User: How does this minibinder sit on its target, a Streptomyces anti-sigma factor antagonist?

Starting design: NSELREIRRELLENTLKEAREFMKLQEKFRKKFEEGEDREKTEDELLDEVEKILEKNNKFYKRLMKRLEEYRKRYGGDDGDDQ

Target: MNPPDARKDTATHTRQSPAPDDQQHAPHVDVRRTGTDRHLVTVRDALDLHTAHQLADALQPLLLTDGHSVLLDLSGVTFLDSTGLTCLIAAYRTARTNGARLVLIAPSERVRHMLALTGVDQVLRSYPTPDSVPDWSAR

Predicted structure:
Amino acid sequence: MNPPDARKDTATHTRQSPAPDDQQHAPHVDVRRTGTDRHLVTVRDALDLHTAHQLADALQPLLLTDGHSVLLDLSGVTFLDSTGLTCLIAAYRTARTNGARLVLIAPSERVRHMLALTGVDQVLRSYPTPDSVPDWSAR
Amino acid sequence: NSELREIRRELLENTLKEAREFMKLQEKFRKKFEEGEDREKTEDELLDEVEKILEKNNKFYKRLMKRLEEYRKRYGGDDGDDQ
Repeated sequence: MNPPDARKDTATHTRQSPAPDDQQHAPHVDVRRTGTDRHLVTVRDALDLHTAHQLADALQPLLLTDGHSVLLDLSGVTFLDSTGLTCLIAAYRTARTNGARLVLIAPSERVRHMLALTGVDQVLRSYPTPDSVPDWSAR
Repeated sequence: NSELREIRRELLENTLKEAREFMKLQEKFRKKFEEGEDREKTEDELLDEVEKILEKNNKFYKRLMKRLEEYRKRYGGDDGDDQ
């Protein structure tokens, strides 16, 4: 059950206890260097008011370097609200200003619909896998 | 209940208004991107407008949630009188 939708209708929203051991190995935001000028950043669960700061903090230093690619893996994102979208917009602007690239990997159908509805998909490219992202040469 | 009907009506009206705002925005910027001049400025203009719409809708949602909470308090009291 998706807690945000249930909260809107019933106001009954019980937070589950952490799953055994799995949360020890699955941080909300994970950053991996996958090449000299390439990072894979993975986000889990919700990208909203409570979590956007963690993503912004992780992305900021990566997006300040000319020629770097940051692949943002959204495959584990179940919910994206206006705060989360604002975070993505800010990250895109930072990347562009500094000559870096930000692309999205595997956004869910729900997330893709929000990006299309708002027109943000015209500036933020999405790809189904990291391997499908075109090489970004040094211009 | 007339208050609940009004809250539902406002939600529907805001949803339609939001859709019209984004549709107008997409139409305007589709043409500007096709014209191809100053891509970076065009992107900034689009993103500024998106953020304005998102902030307005966030404010609406906050007010709606507050009104639903107030209705829930009275609805809880009405549960005792509900026939």

Advisor: It uses two helices. On the first, Phe22 and Gln26 meet the target around Leu117. On the second, Leu47 and Leu54 lie along a target helix, while acidic residues pair with its Arg93 and Arg96. All structures and outcomes here come from computation, with no experimental measurement. Residues named from Ser82 upward are the target's; lower numbers are the binder's.

User: Taking the best design so far as the reference, what do E43W, D44Q and L54N do in the first round?

Advisor: Glu43 hydrogen-bonds to Tyr92 and pairs with Arg96, Asp44 pairs with both arginines, and Leu54 touches Ser82 and Leu85. The variant scores far below the reference. No reliable pose emerges, so lost charge pairing and hydrophobic packing are only plausible causes.

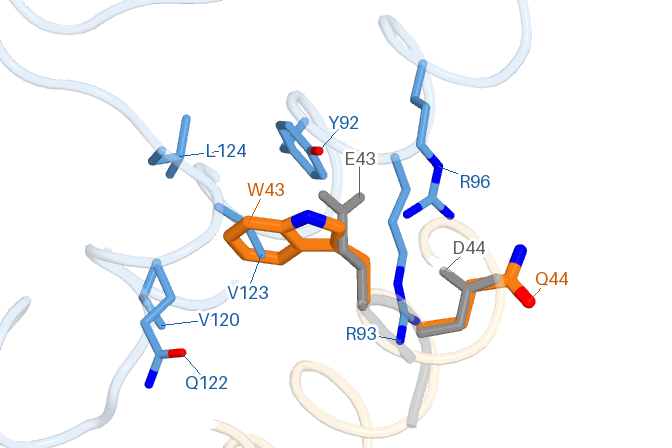
E43W and D44Q overlaid on the earlier pose near Tyr92, Arg93 and Arg96, with old side chains gray, new ones orange and target residues blue. Throughout, dashed lines are the polar contacts of just the one model drawn; the text follows the consensus of the predictions, so the two can differ.

User: What about D44E, L46F and N58V?

Advisor: Asp44 bridges the arginines, Leu46 grazes Thr118, Gly119 and Val123, and Asn58 skims Ser82. This scores above the reference and replaces it. Glu44 keeps both salt bridges, Phe46 settles against Gly119 and Val123, and Val58 stays peripheral. Glu40 and Asn57 gain hydrogen bonds. The ring may fill space better, though its contribution is not isolated.

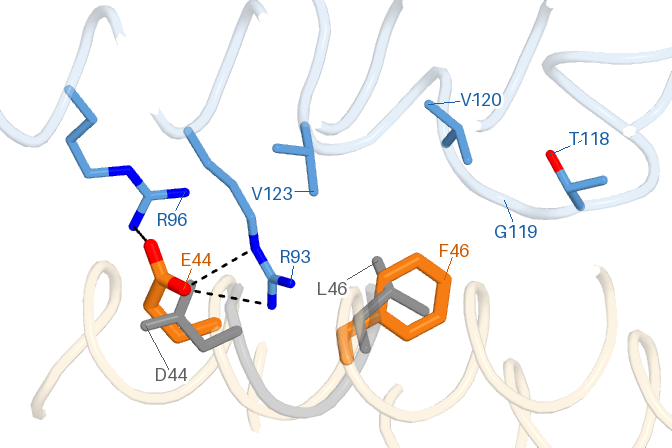
D44E and L46F beside Arg93, Arg96, Gly119 and Val123.

User: On that new reference, F22N, E43D and L47F?

Advisor: Phe22 covers Leu117 and Thr118, Glu43 engages Tyr92 and Arg96, and Leu47 nestles among Ile89, Tyr92, Arg93 and Val123. Together the mutations score below the reference. Asn22 loses Leu117 and Asp43 loses the Tyr92 bond, while Phe47 also reaches Val120. Lost packing or excess bulk could be responsible.

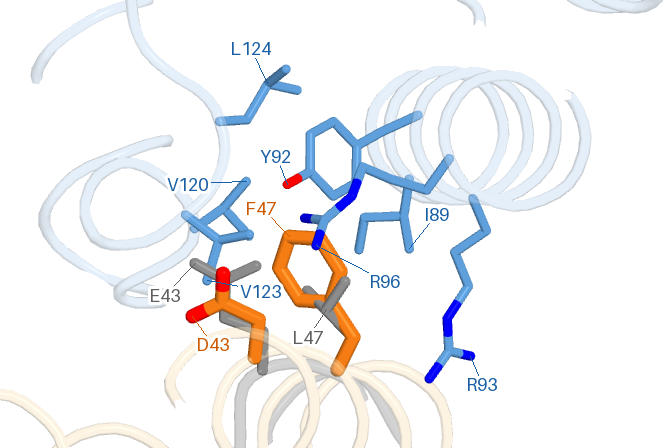
L47F and E43D among Ile89, Tyr92, Arg96 and Val123.

User: And A19N, N57D and M65D?

Advisor: Ala19 brushes Leu117, Asn57 hydrogen-bonds to Ser82, and Met65 has no lasting contact. The result is about level, so the reference stays. Asn19 rests against Leu117 and Asp57 adds packing to the Ser82 bond, without net benefit.

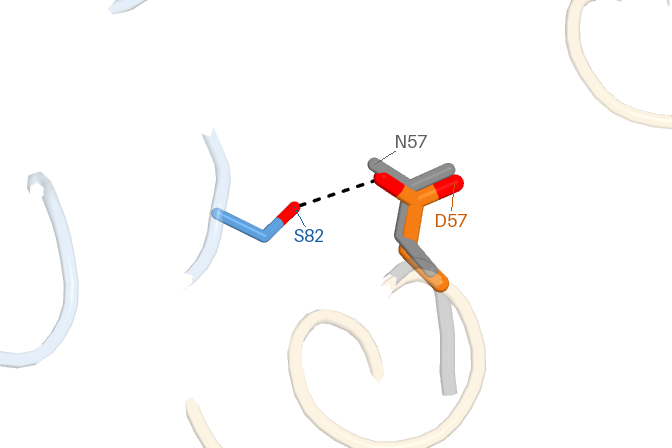
N57D beside Ser82, with the old binder overlaid on the new pose.

User: How do L16A, E51L and Y61L fare?

Advisor: Only Glu51 steadily touches the target, lying against Ile89 and pairing with Arg93. They score much like the reference. Leu51 meets Thr86 and Ile89, so packing may offset the missing salt bridge, or that bridge may matter little.

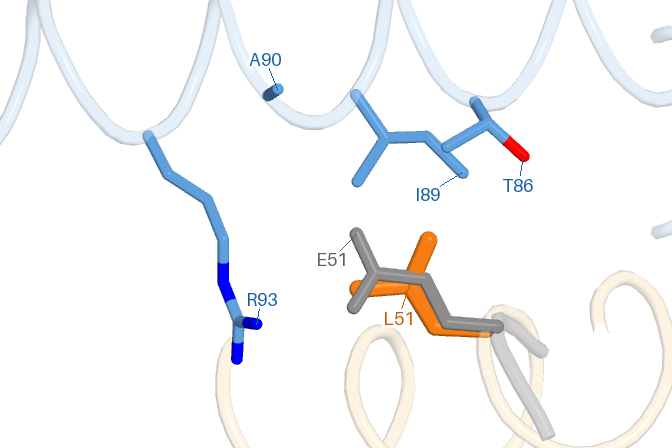
E51L near Thr86, Ile89 and Arg93.

User: What happens with F33L, E40Q and L47A?

Advisor: Phe33 touches Gln122, Glu40 bonds to Arg96, and Leu47 spans Ile89 to Val123. This round scores far below the reference. Leu33 disengages, Gln40 hardly reaches Arg96, and Ala47 loses Val123; several neighboring hydrogen bonds also vanish. Alanine probably underfills the interface's center, although all three mutations may contribute.

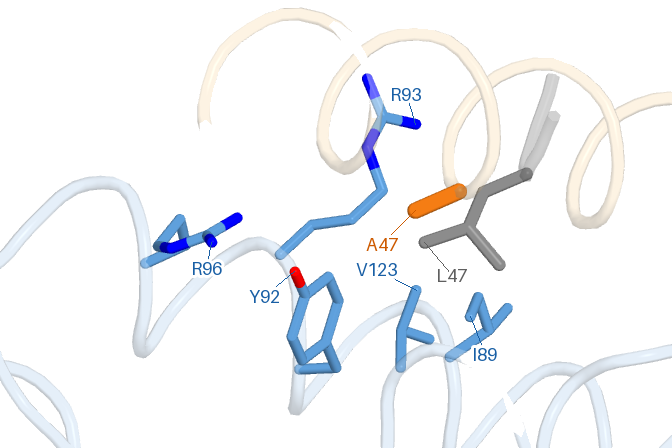
L47A among Ile89, Tyr92, Arg93 and Val123.

User: What of E40A, E43R and E51S?

Advisor: Glu40 and Glu43 engage Arg96, while Glu51 pairs with Arg93. The combination scores below the reference. Ala40 and Ser51 largely withdraw, Arg43 puts positive charge beside Arg96, and Glu44 loses its bridge there. Repulsion is a likely contributor.

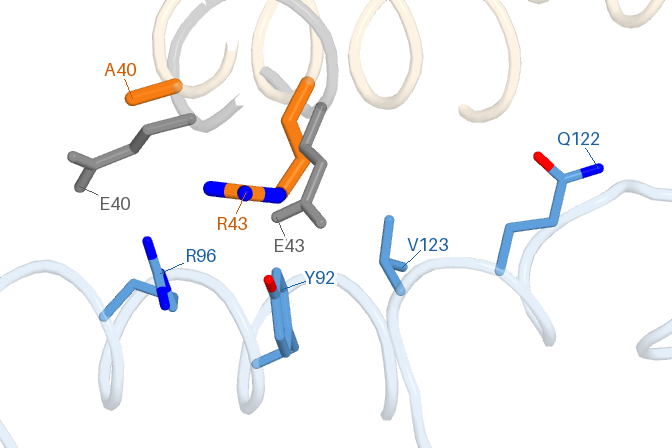
E43R and E40A near Tyr92, Arg96 and Val123.

User: And A19L, F46V and E51K?

Advisor: Ala19 grazes Leu117, Phe46 covers Gly119 and Val123, and Glu51 meets Ile89 and Arg93. The reference scores far above this variant. Leu19 gains packing against Leu117, but Val46 loses Gly119 and Lys51 sits near Arg93. Reduced coverage and like-charge repulsion may both hurt.

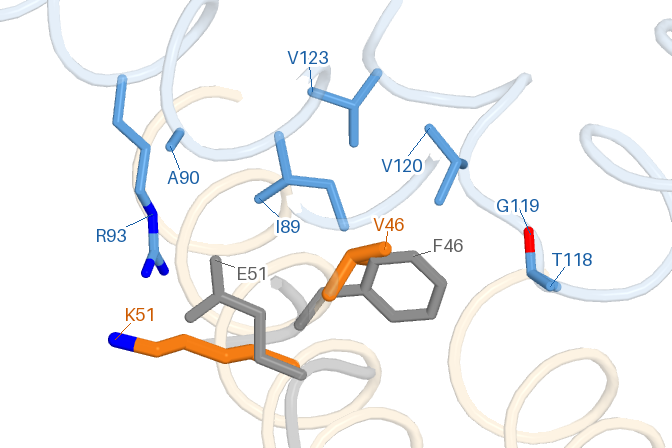
F46V and E51K with Arg93, Gly119 and Val123.

User: What do M23A, Q26K and M65H change?

Advisor: Neither methionine has a steady target contact; Gln26 hydrogen-bonds to the backbone of Ala116 and Leu117. The outcome is essentially unchanged. Lys26 keeps the Ala116 bond and lies along Leu117 to Gly119, apparently an adequate substitute.

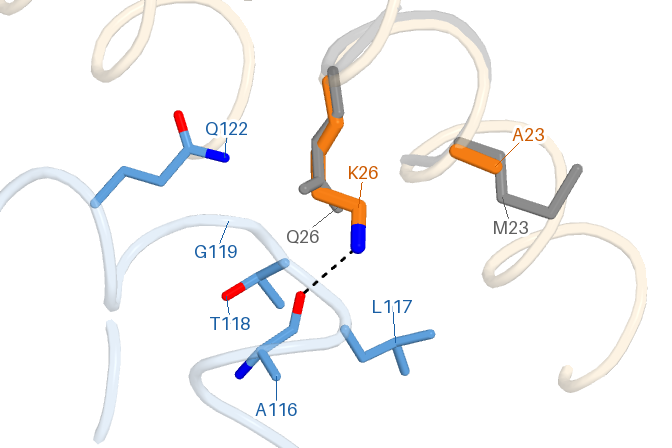
Q26K and M23A near Ala116, Leu117 and Gly119.

User: How about Q26R, E51L and G77L?

Advisor: Gln26 makes those backbone bonds, Glu51 pairs with Arg93, and Gly77 sits in a loop off the interface. This roughly ties the reference. Arg26 keeps the Leu117 bond, and Leu51 meets Thr86 and Ile89. A long hydrogen-bond donor seems sufficient at 26.

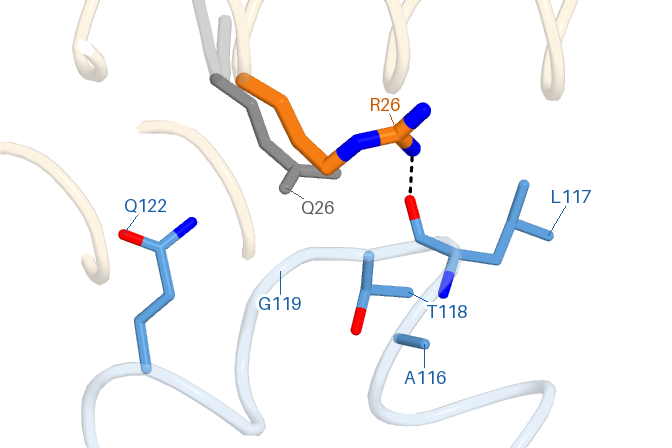
Q26R beside Ala116, Leu117 and Thr118.

User: And F22Q, Q26H and L54Q?

Advisor: Phe22 and Gln26 hold the stretch around Leu117, while Leu54 touches Ser82 and Leu85. These score far below the reference. Gln22 loses Leu117 and His26 makes neither backbone bond. Gln54 adds a hydrogen bond to Ser82, which apparently cannot repay those losses and the reduced hydrophobic surface.

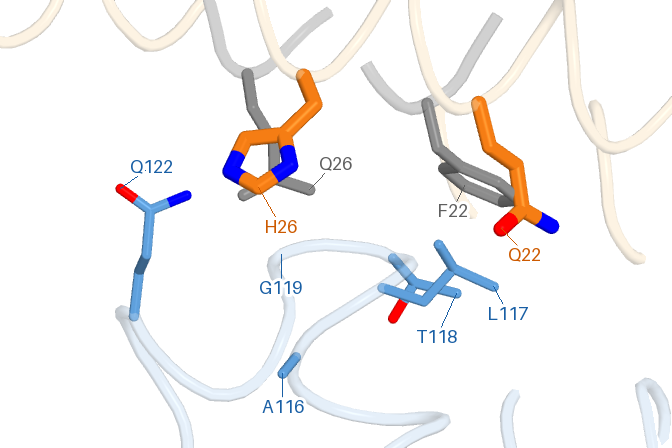
Q26H and F22Q near Ala116, Leu117 and Thr118.

User: What comes of N1S, M23A and E51S?

Advisor: Of these residues, only Glu51 has steady partners, Ile89 and Arg93. The variant scores on a par with the reference. Ser51 scarcely reaches either, suggesting that this salt bridge is dispensable and that the earlier drop with E51S owes more to E40A or E43R.

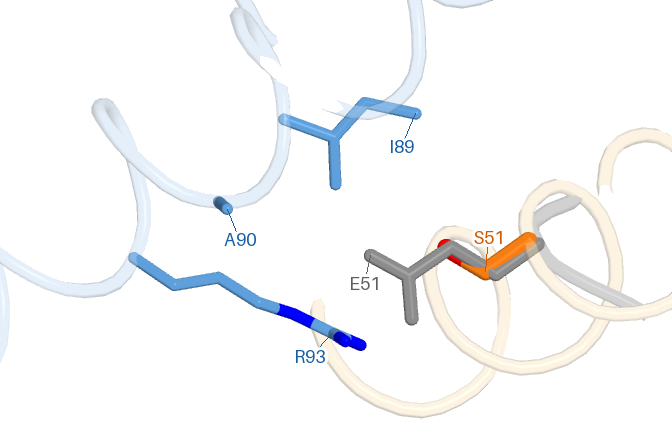
E51S near Ile89, Ala90 and Arg93.

User: What about F22N, F46M and L54H?

Advisor: Phe22 covers Leu117 and Thr118, Phe46 covers Gly119 and Val123, and Leu54 meets Ser82 and Leu85. The set scores far below the reference. His54 bonds to Ser82, but Asn22 loses Leu117, Met46 loses Val123, and Gln26 and Arg39 each lose a bond to the target backbone. Hydrophobic packing may help position those polar contacts.

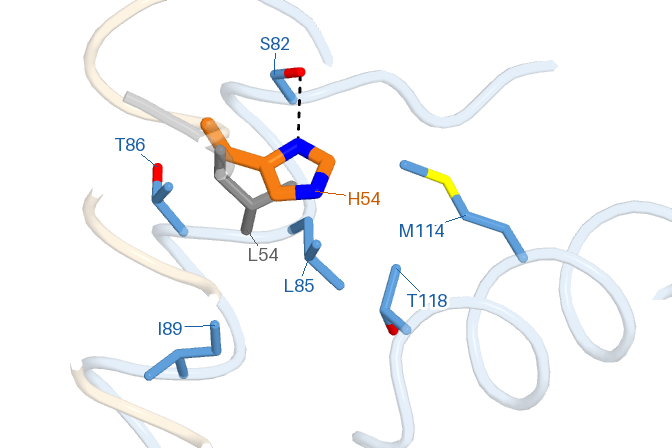
L54H among Ser82, Leu85 and Thr86.

User: And F22I, F46Y and D48E?

Advisor: The phenylalanines lie against the stretch from Leu117 to Val123, and Asp48 pairs with Arg93. Here the design scores far below the reference. Its placement is too uncertain for contacts to explain why, though the chemically modest changes suggest that shape matters.

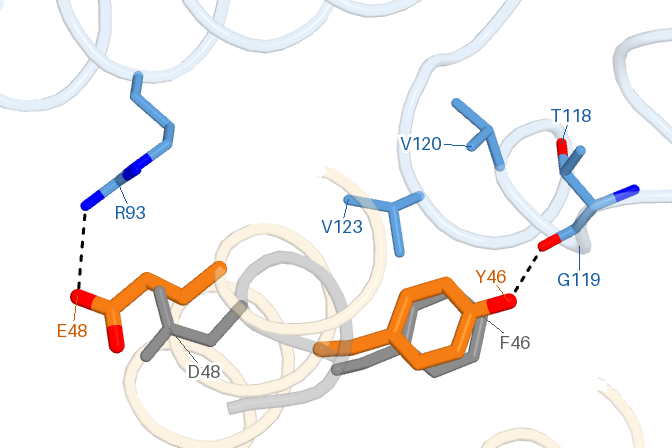
F46Y and D48E with Arg93, Gly119 and Val123.

User: How do E18T, A19N and N57D compare?

Advisor: Glu18 skims Ser82, Ala19 brushes Leu117, and Asn57 bonds to Ser82. This variant scores above the reference and takes its place. Thr18 makes no lasting contact, while Asn19 and Asp57 add packing against Leu117 and Ser82, respectively. That pair is neutral alongside M65D, so E18T may help or M65D may mask a gain; the contacts do not settle it.

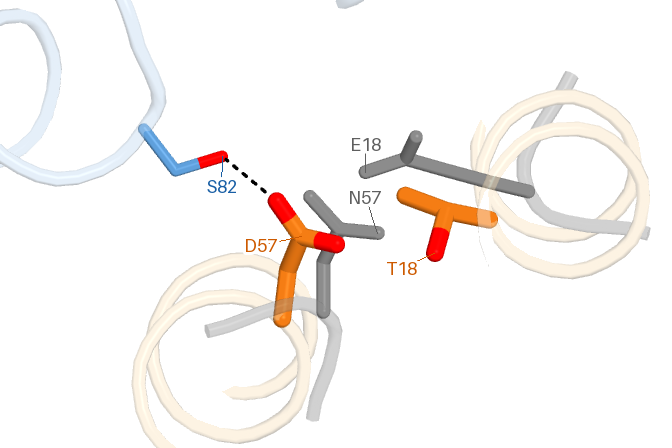
N57D and E18T near Ser82.

User: From there, Q26R, E43S and E51L?

Advisor: Gln26 bonds to Ala116 and Leu117, Glu43 pairs with Arg96, and Glu51 with Arg93. There is little change, and the reference stands. Arg26 retains the Leu117 bond, Ser43 touches Val123, and Leu51 meets Thr86 and Ile89. Glu40 now pairs with Arg96, perhaps covering for Glu43.

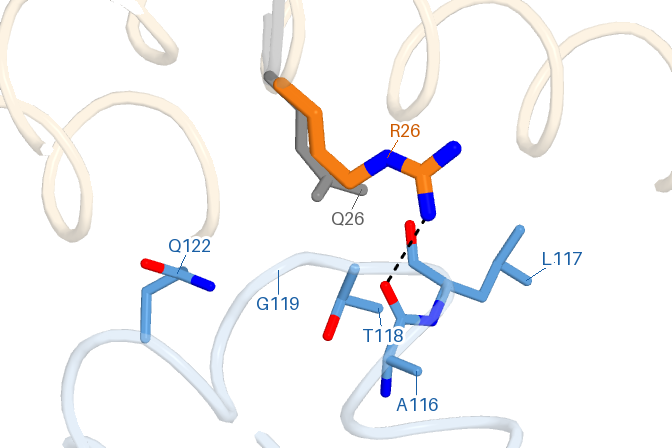
Q26R near Ala116, Leu117 and Gly119.

User: And F22H, E40Y and L47Y?

Advisor: Phe22 touches Thr118, Glu40 touches Arg96, and Leu47 fills its central site. The mutations score far below the reference. His22 and Tyr40 maintain contact, but Tyr47 leaves Tyr92 and Arg93 and bonds to the Gly119 backbone, while Arg39 loses its Gln122 bond. A bulky, polar-tipped ring may fit poorly at 47, though it is not tested alone.

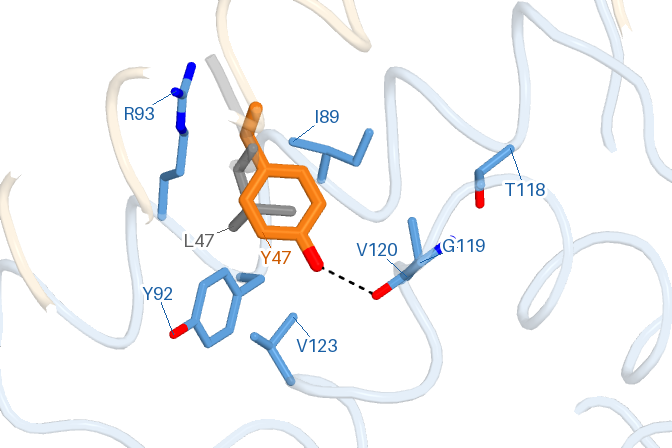
L47Y among Ile89, Tyr92, Gly119 and Val123.

User: Which design is best overall?

Advisor: The one carrying E18T, A19N, D44E, L46F, N57D and N58V. It scores far above the start, with a confidently predicted interface.

Final design: NSELREIRRELLENTLKTNREFMKLQEKFRKKFEEGEDREKTEEEFLDEVEKILEKDVKFYKRLMKRLEEYRKRYGGDDGDDQ

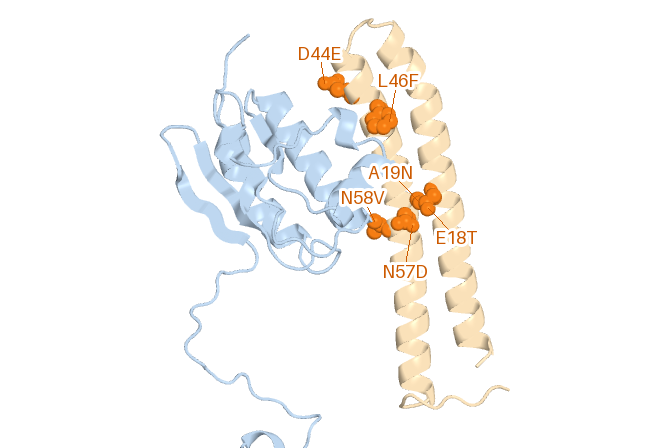
The final complex, with the target pale blue, the binder pale orange and side chains that differ from the start as orange spheres.

User: What does this target want from a binder?

Advisor: The predictions favor a fitted hydrophobic core: Phe22 by Thr118, Phe46 over Gly119 and Val123, Leu47 between Ile89 and Val123, and Leu54 on Leu85. Around it, they favor a long hydrogen-bond donor at 26, Arg39 reaching the Gln122 backbone, a polar partner for Ser82 at 57, and acidic residues such as Glu44 and Asp48 facing the arginines, although the bridges from 43 and 51 appear replaceable.

They disfavor positive charge at 43 or 51, polar replacements in the core, and shrinking or enlarging Leu47. Because the mutations come in groups, these preferences for individual positions remain inferences.